# Mutations in an antibody Fv modelled against a Triparma heme-binding protein

## The starting design

The binder is an antibody Fv, and the target is a heme-binding protein from Triparma, possibly a single domain of it. All structures and binding outcomes here are computed predictions, not measurements.

Target sequence: MPKSIKTLTLAEAEQISAKIEDEASSRSLLMCFTIVDCGGREVLSKRMDGAKFTSVSIARNKALTSSGHMKPTSVLGTAGNRSIELSNNQMFSVVGGGRPICFEGEVVGAVGISGGTPAEDDEIARNAIGSVFPQSKL

Starting design: VH: QVQLVQSGGGLVKPGGSLRLSCAASGFTISNSYMSWIRQAPGKGLEWVSDIDLLLDETEYADFVKGRLTISRDNVKNSMYLHMNSLRVEDTAVYYCARSHARTVVWGQGTLVTVSA VL: EIVMTQSPGTLSLSPGETATLSCRASQMLNNNFLAWYQQRRGQAPRLLIYGASKRATDTPDRFRGSGSGTDFILTISRLEPEDFAVYYCQYIQVDSWTFGQGTKLEIK

A model of the two together, with the target as the first chain:
Amino acid sequence: MPKSIKTLTLAEAEQISAKIEDEASSRSLLMCFTIVDCGGREVLSKRMDGAKFTSVSIARNKALTSSGHMKPTSVLGTAGNRSIELSNNQMFSVVGGGRPICFEGEVVGAVGISGGTPAEDDEIARNAIGSVFPQSKL
Amino acid sequence: QVQLVQSGGGLVKPGGSLRLSCAASGFTISNSYMSWIRQAPGKGLEWVSDIDLLLDETEYADFVKGRLTISRDNVKNSMYLHMNSLRVEDTAVYYCARSHARTVVWGQGTLVTVSA
Amino acid sequence: EIVMTQSPGTLSLSPGETATLSCRASQMLNNNFLAWYQQRRGQAPRLLIYGASKRATDTPDRFRGSGSGTDFILTISRLEPEDFAVYYCQYIQVDSWTFGQGTKLEIK
Repeated sequence: MPKSIKTLTLAEAEQISAKIEDEASSRSLLMCFTIVDCGGREVLSKRMDGAKFTSVSIARNKALTSSGHMKPTSVLGTAGNRSIELSNNQMFSVVGGGRPICFEGEVVGAVGISGGTPAEDDEIARNAIGSVFPQSKL
Repeated sequence: QVQLVQSGGGLVKPGGSLRLSCAASGFTISNSYMSWIRQAPGKGLEWVSDIDLLLDETEYADFVKGRLTISRDNVKNSMYLHMNSLRVEDTAVYYCARSHARTVVWGQGTLVTVSA
Repeated sequence: EIVMTQSPGTLSLSPGETATLSCRASQMLNNNFLAWYQQRRGQAPRLLIYGASKRATDTPDRFRGSGSGTDFILTISRLEPEDFAVYYCQYIQVDSWTFGQGTKLEIK
């Protein structure tokens, strides 16, 4: 029997997107971000006016990496993980700013953000995801 | 049924160390979100630390950073609180808790007493 | 830094009465992350209300949460002997939990 899996909806992605924009604006950051479903398929992608166009692909790569490896890209980016970035036609990134979206112990999607420092990108992703998916705390 | 059974408390002198245990049954901790909360005698609840076992991420309250460490053993299906450099004000009942699907399951509590 | 202040500190009532417990936050909160806990003497806490107003599993209908923003209320109608306990409001952030100092509901 095929397995049923939970995945991110567009409505949820829009809520996360709105929070990313609010957080970025409050910090005077210009960002690109991508939100993907549980299969790494893009649900939403945005570039804030004035954000570097090269950040578009970086944000997508962070989202894809995080959905596929089921870990924040900052954890994967410890020294020596260049082989992940070289795989899959270089569509992966191990720089901080990619994070899984979790619901009831399962990964249902991921966020990738670029435009700040890796720490800023990761923090904004965490806050935005947490505003919609409180990691089963309640 | 989901249960958390705690052990490892006791009496220690200031500066001492102790390890609290929280053994889970009825669920696998490897994908759980779990917490430590304490309550000094006659006082209110105070959050100590969290662990997101799916993402391997931890958070600590400011008053315990550098002194307390949370860890897990998936084989024993258990979470631990490693306590170092203990102070008299750390005297409390320590609860472990698991949050999942709008439900919070609490352990029975473990008393830690720090006194000279 | 969020501070949660509960009032009154102690509330003395008789069974059958209605209790009103207040929780005030130092800043605007997201209602989705505000909760109420009950702790009976000698027991672990128990979740009563989540999302400011939604009853947790096994929470009797006489418990009602309300309020928003900075001011939250727990109302307990038709008090039963087992309702005389300590009540805590709690707010969950991504990286922390904050509890109010508690309200003791005691029998008059």

Numbering is sequential along each chain. The Fv gathers around the target's C-terminal tail, where K137 meets heavy-chain Y33 and S99 and light-chain I92, Q93 and V94. In CDR-H2, heavy-chain L54 and L55 cover a patch around target P72, P100 and C102, while heavy-chain D56, E57 and E59 form salt bridges with target K71, R99 and R126, respectively. Light-chain F33 lies against target S131 and P134.

Each candidate is built on and compared with the baseline, the best design so far.

## Heavy-chain R102V

Heavy-chain R102V is disfavored by the calculation. In CDR-H3, the arginine rests against target L138, whereas the valine candidate has no reliable pose. A short, branched side chain may lack the reach or polarity useful near the tail's end.

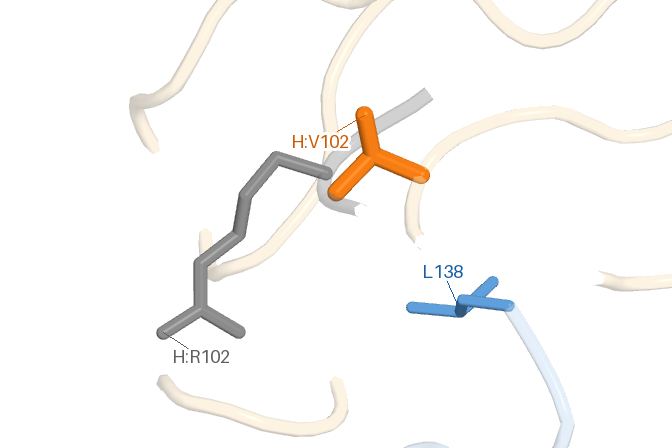
Heavy-chain R102V near target L138, with the old side chain gray, the new one orange and target residues blue. Only one of the repeated predictions is pictured each time, with dashes for its possible hydrogen bonds; only those that persist from model to model count as bonds in the text.

## Heavy-chain Y33V

With heavy-chain Y33V, the design is less likely to bind, by the model. The CDR-H1 tyrosine lies along target K137 and hydrogen-bonds to it; valine meets only S136. The salt bridge from heavy-chain D56 to target K71 also disappears. Valine probably offers the lysine too little surface.

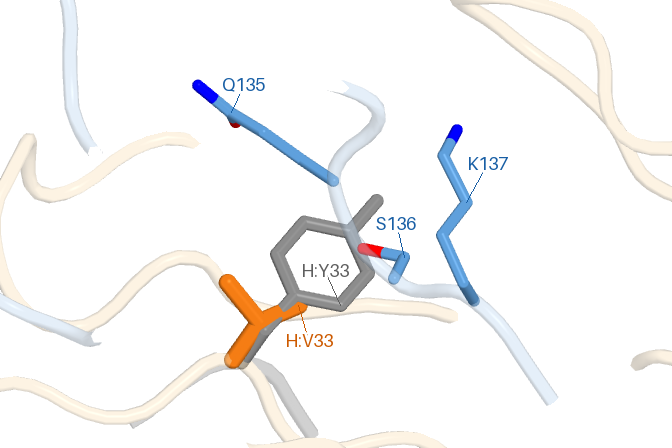
Heavy-chain Y33V beside target Q135, S136 and K137.

## Heavy-chain L55D

Heavy-chain L55D is predicted to be severely damaging. The leucine sits against target P72, P100 and C102, and with aspartate the model cannot settle on a pose. Burying a carboxylate on this largely nonpolar patch would plausibly cost hydration with little in return.

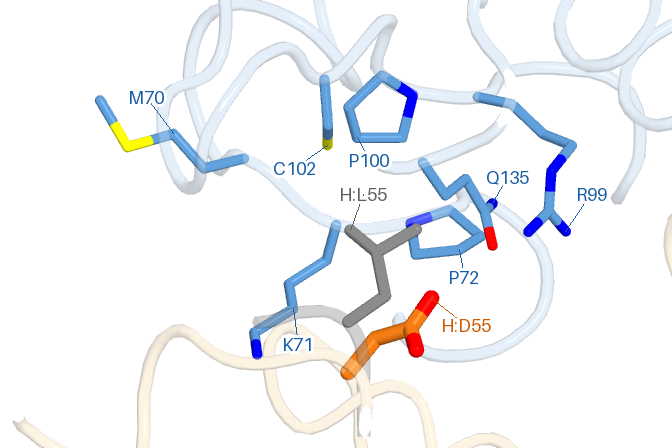
Heavy-chain L55D laid onto the earlier design's pose, near target P72, P100 and C102.

## Heavy-chain D50K and L54K with light-chain F33N

Combining heavy-chain D50K and L54K with light-chain F33N comes out far behind in the prediction. Originally, heavy-chain D50 grazes target K137, heavy-chain L54 contacts C102, G105 and E106, and light-chain F33 covers S131 and P134. No dependable pose remains. A positive charge near K137 and the loss of an aromatic ring are both plausible causes, but no mutation can be singled out.

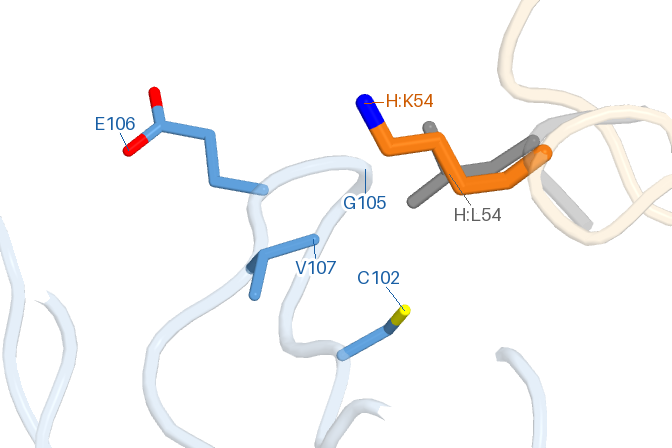
Heavy-chain L54K near target C102, G105, E106 and V107.

## Light-chain W97S

Light-chain W97S is predicted to be advantageous and enters the baseline. The CDR-L3 tryptophan only brushes target K137, and serine only brushes L138. However, heavy-chain V104 now rests against L138, which suggests that removing the bulky ring lets the tail settle between the chains.

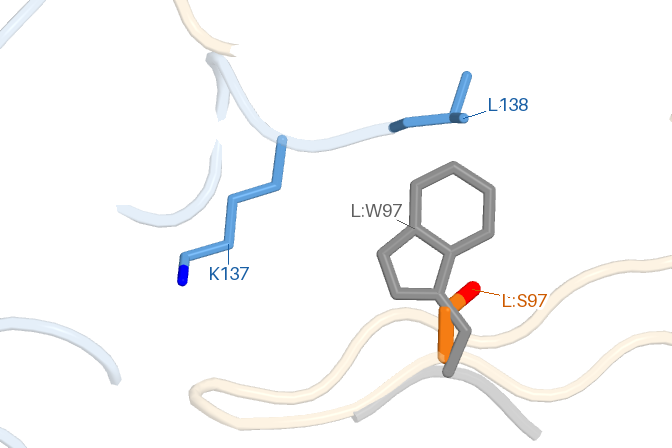
Light-chain W97S beside target K137 and L138.

## Heavy-chain Y33H

Heavy-chain Y33H is predicted to be tolerated, with no clear gain, so the baseline keeps tyrosine. Both residues lie against target S136 and K137, although heavy-chain S99 loses touch with L138. Given the valine result, a flat ring seems to matter more than the tyrosine hydroxyl.

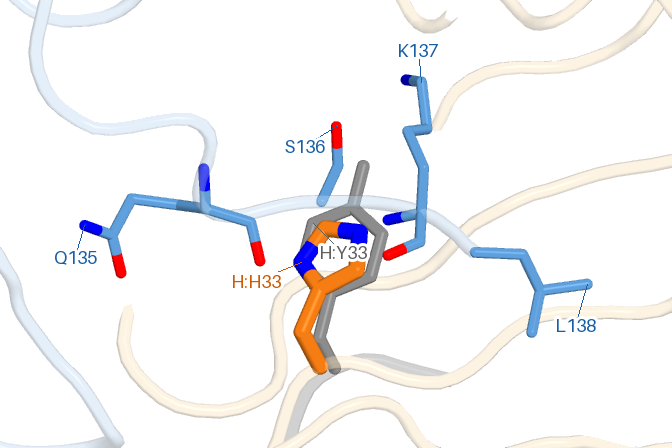
Heavy-chain Y33H beside target Q135, S136, K137 and L138.

## Heavy-chain V104A

The calculation disfavors heavy-chain V104A. This CDR-H3 valine touches target L138, whereas alanine makes no lasting contact. Heavy-chain E59 gains contact with target R126, but that apparently does not offset the lost nonpolar surface beside the terminal leucine.

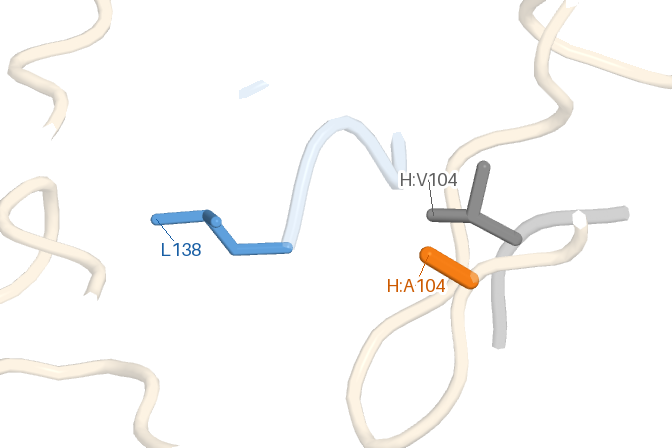
Heavy-chain V104A near target L138.

## Heavy-chain E59D

Heavy-chain E59D comes out ahead in the prediction and is carried forward. Glutamate and aspartate both form a salt bridge with R126 on a target helix, so the contacts do not explain the gain. The shorter side chain may give up less flexibility on pairing.

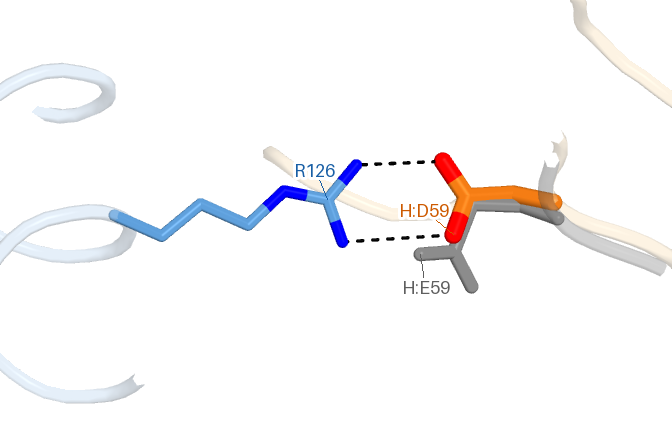
Heavy-chain E59D beside target R126.

## Heavy-chain L54K, E57D and R102H

Together, heavy-chain L54K, E57D and R102H make the design more likely to bind, by the model, and all three join the baseline. Heavy-chain K54 retains the backbone hydrogen bond to target K71 and the contact with C102, but leaves G105. Heavy-chain D57 keeps the salt bridge to target R99 and adds one to R126. Heavy-chain R102 has no stable contact in the outgoing baseline, whereas histidine nestles against target E104 and L138, hydrogen-bonding to E104 and to the L138 backbone.

The pose also shifts. Light-chain N30 gains a hydrogen bond to the target S131 backbone, and light-chain F33 extends over V132 and F133. Among the losses, heavy-chain L55 leaves target C102 and heavy-chain D56 releases K71. Credit belongs to the set, though L54K, also present in the earlier disfavored combination, is evidently acceptable here.

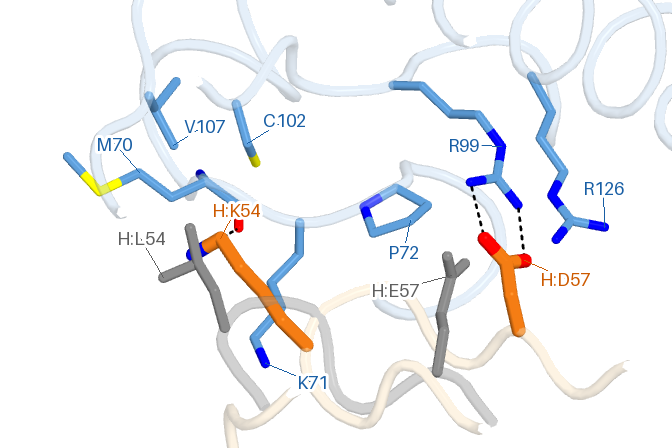
Heavy-chain L54K and E57D near target K71, R99, C102 and R126.

## Heavy-chain Y33T and T58K with light-chain N30K

Heavy-chain Y33T and T58K with light-chain N30K are disfavored by the calculation. Threonine 33 still touches target K137 and hydrogen-bonds to the S136 backbone, while position 58 has no persistent contact either way. Light-chain K30 gives up the bond to target S131 and approaches the like-charged K19. Heavy-chain H102 also loses its hydrogen bonds. Either repulsion or the missing ring could contribute.

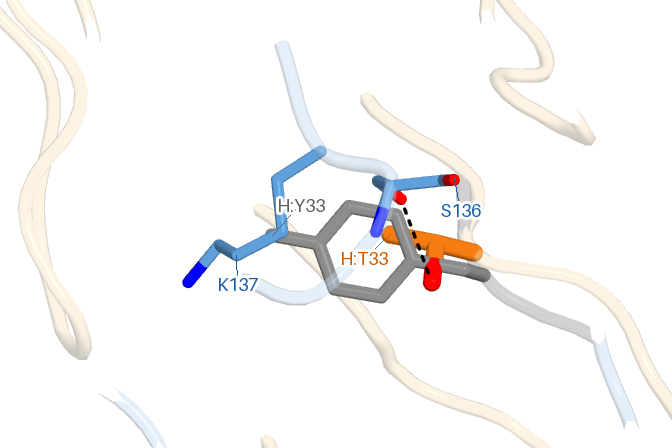
Heavy-chain Y33T beside target S136 and K137.

## Heavy-chain L55S

Heavy-chain L55S leaves the design much less likely to bind, by the model. Leucine spans target P72 and P100, but serine reaches only P72. Heavy-chain K54 also leaves target C102, and light-chain N30 loses its bond to S131. Since an uncharged polar residue fares badly too, the prolines appear to need a sizeable hydrophobic partner.

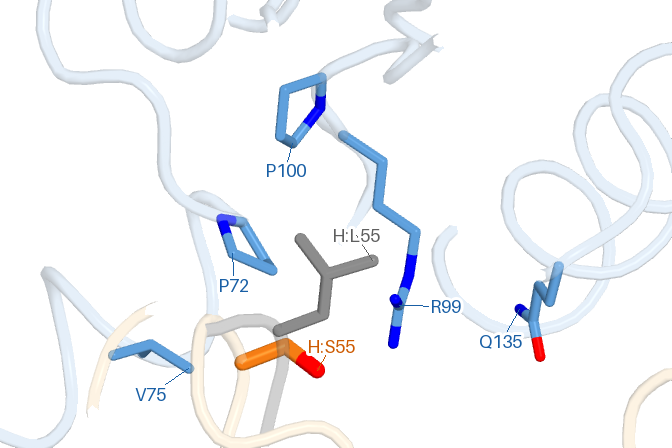
Heavy-chain L55S near target P72, V75, R99 and P100.

## Light-chain F33S

The calculation strongly disfavors light-chain F33S. The CDR-L1 phenylalanine covers the target from G130 to P134, where a helix runs into the tail; serine merely skims P134. Heavy-chain S99 parts from target K137 and heavy-chain H102 from E104, suggesting that the ring steadies the wider interface. Its loss may also help explain the combination containing F33N.

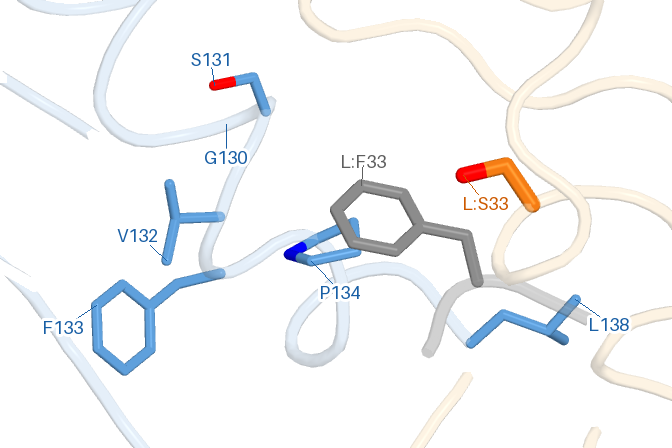
Light-chain F33S beside target G130 to P134 and L138.

## Heavy-chain Y33T and L55S with light-chain N30K

Heavy-chain Y33T and L55S with light-chain N30K come out behind in the prediction. Threonine keeps contact with target S136 and K137, serine again misses P100, and lysine loses the S131 bond without finding a steady partner. Heavy-chain H102 leaves target L138. The setback is smaller than with L55S alone, so the effects do not simply add; the contacts give no clear reason.

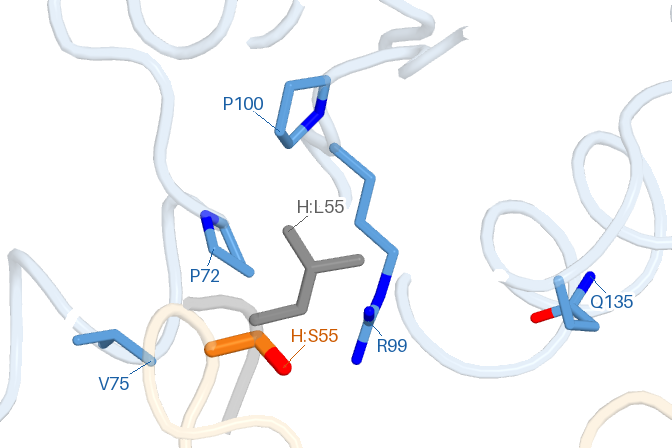
Heavy-chain L55S near target P72, V75, R99 and P100.

## Heavy-chain Y33T

On its own, heavy-chain Y33T is predicted to be damaging. Threonine holds target K137 but loses S136. Heavy-chain S35 and I37 gain contact with target L138, and heavy-chain D50 pairs with K137, yet heavy-chain H102 loses its hydrogen bonds to E104 and L138. The tail appears to reseat less favorably without the ring, which could contribute to both combinations containing Y33T.

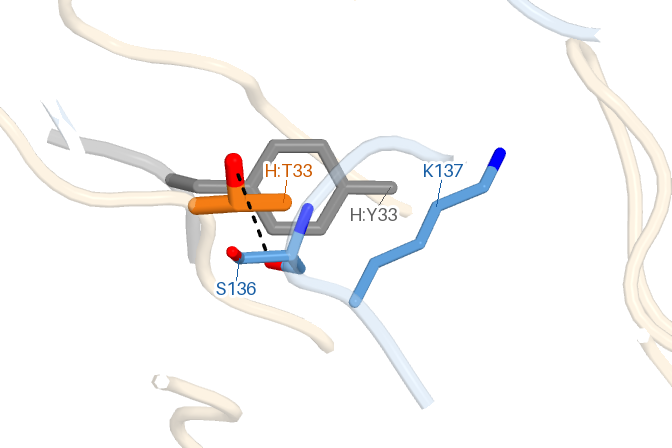
Heavy-chain Y33T beside target S136 and K137.

## The resulting design

The best design carries heavy-chain L54K, E57D, E59D and R102H with light-chain W97S. It is far more likely to bind than the starting design, by the model, although the predicted interface is only moderately confident.

Final design: VH: QVQLVQSGGGLVKPGGSLRLSCAASGFTISNSYMSWIRQAPGKGLEWVSDIDLKLDDTDYADFVKGRLTISRDNVKNSMYLHMNSLRVEDTAVYYCARSHAHTVVWGQGTLVTVSA VL: EIVMTQSPGTLSLSPGETATLSCRASQMLNNNFLAWYQQRRGQAPRLLIYGASKRATDTPDRFRGSGSGTDFILTISRLEPEDFAVYYCQYIQVDSSTFGQGTKLEIK

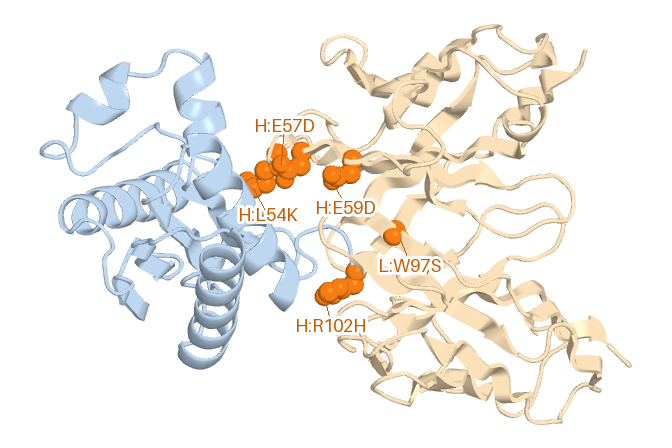
The final complex, with the target pale blue, the binder pale orange and side chains that differ from the start as orange spheres.

## What this target wants from a binder

The predictions favor enclosing the target's tail, with an aromatic ring (tyrosine or histidine) at heavy-chain 33 against S136 and K137, and light-chain I92, Q93 and V94 alongside. Near target L138, they prefer serine to tryptophan at light-chain 97 and valine to alanine at heavy-chain 104. Histidine at heavy-chain 102 links target E104 and L138, though its support comes only from a combination.

The strongest predicted preferences are for hydrophobic side chains flanking the tail: leucine at heavy-chain 55 on target P72 and P100, and phenylalanine at light-chain 33 across G130 to P134. Target R99 and R126 are met by short acidic residues at heavy-chain 57 and 59, with only the latter tested alone.

The calculations argue against small polar or charged replacements at those hydrophobic positions, short branched residues at heavy-chain 33, and valine at heavy-chain 102. Lysine at heavy-chain 50 or light-chain 30, near the target's own lysines, is also suspect, although each appears only in combinations.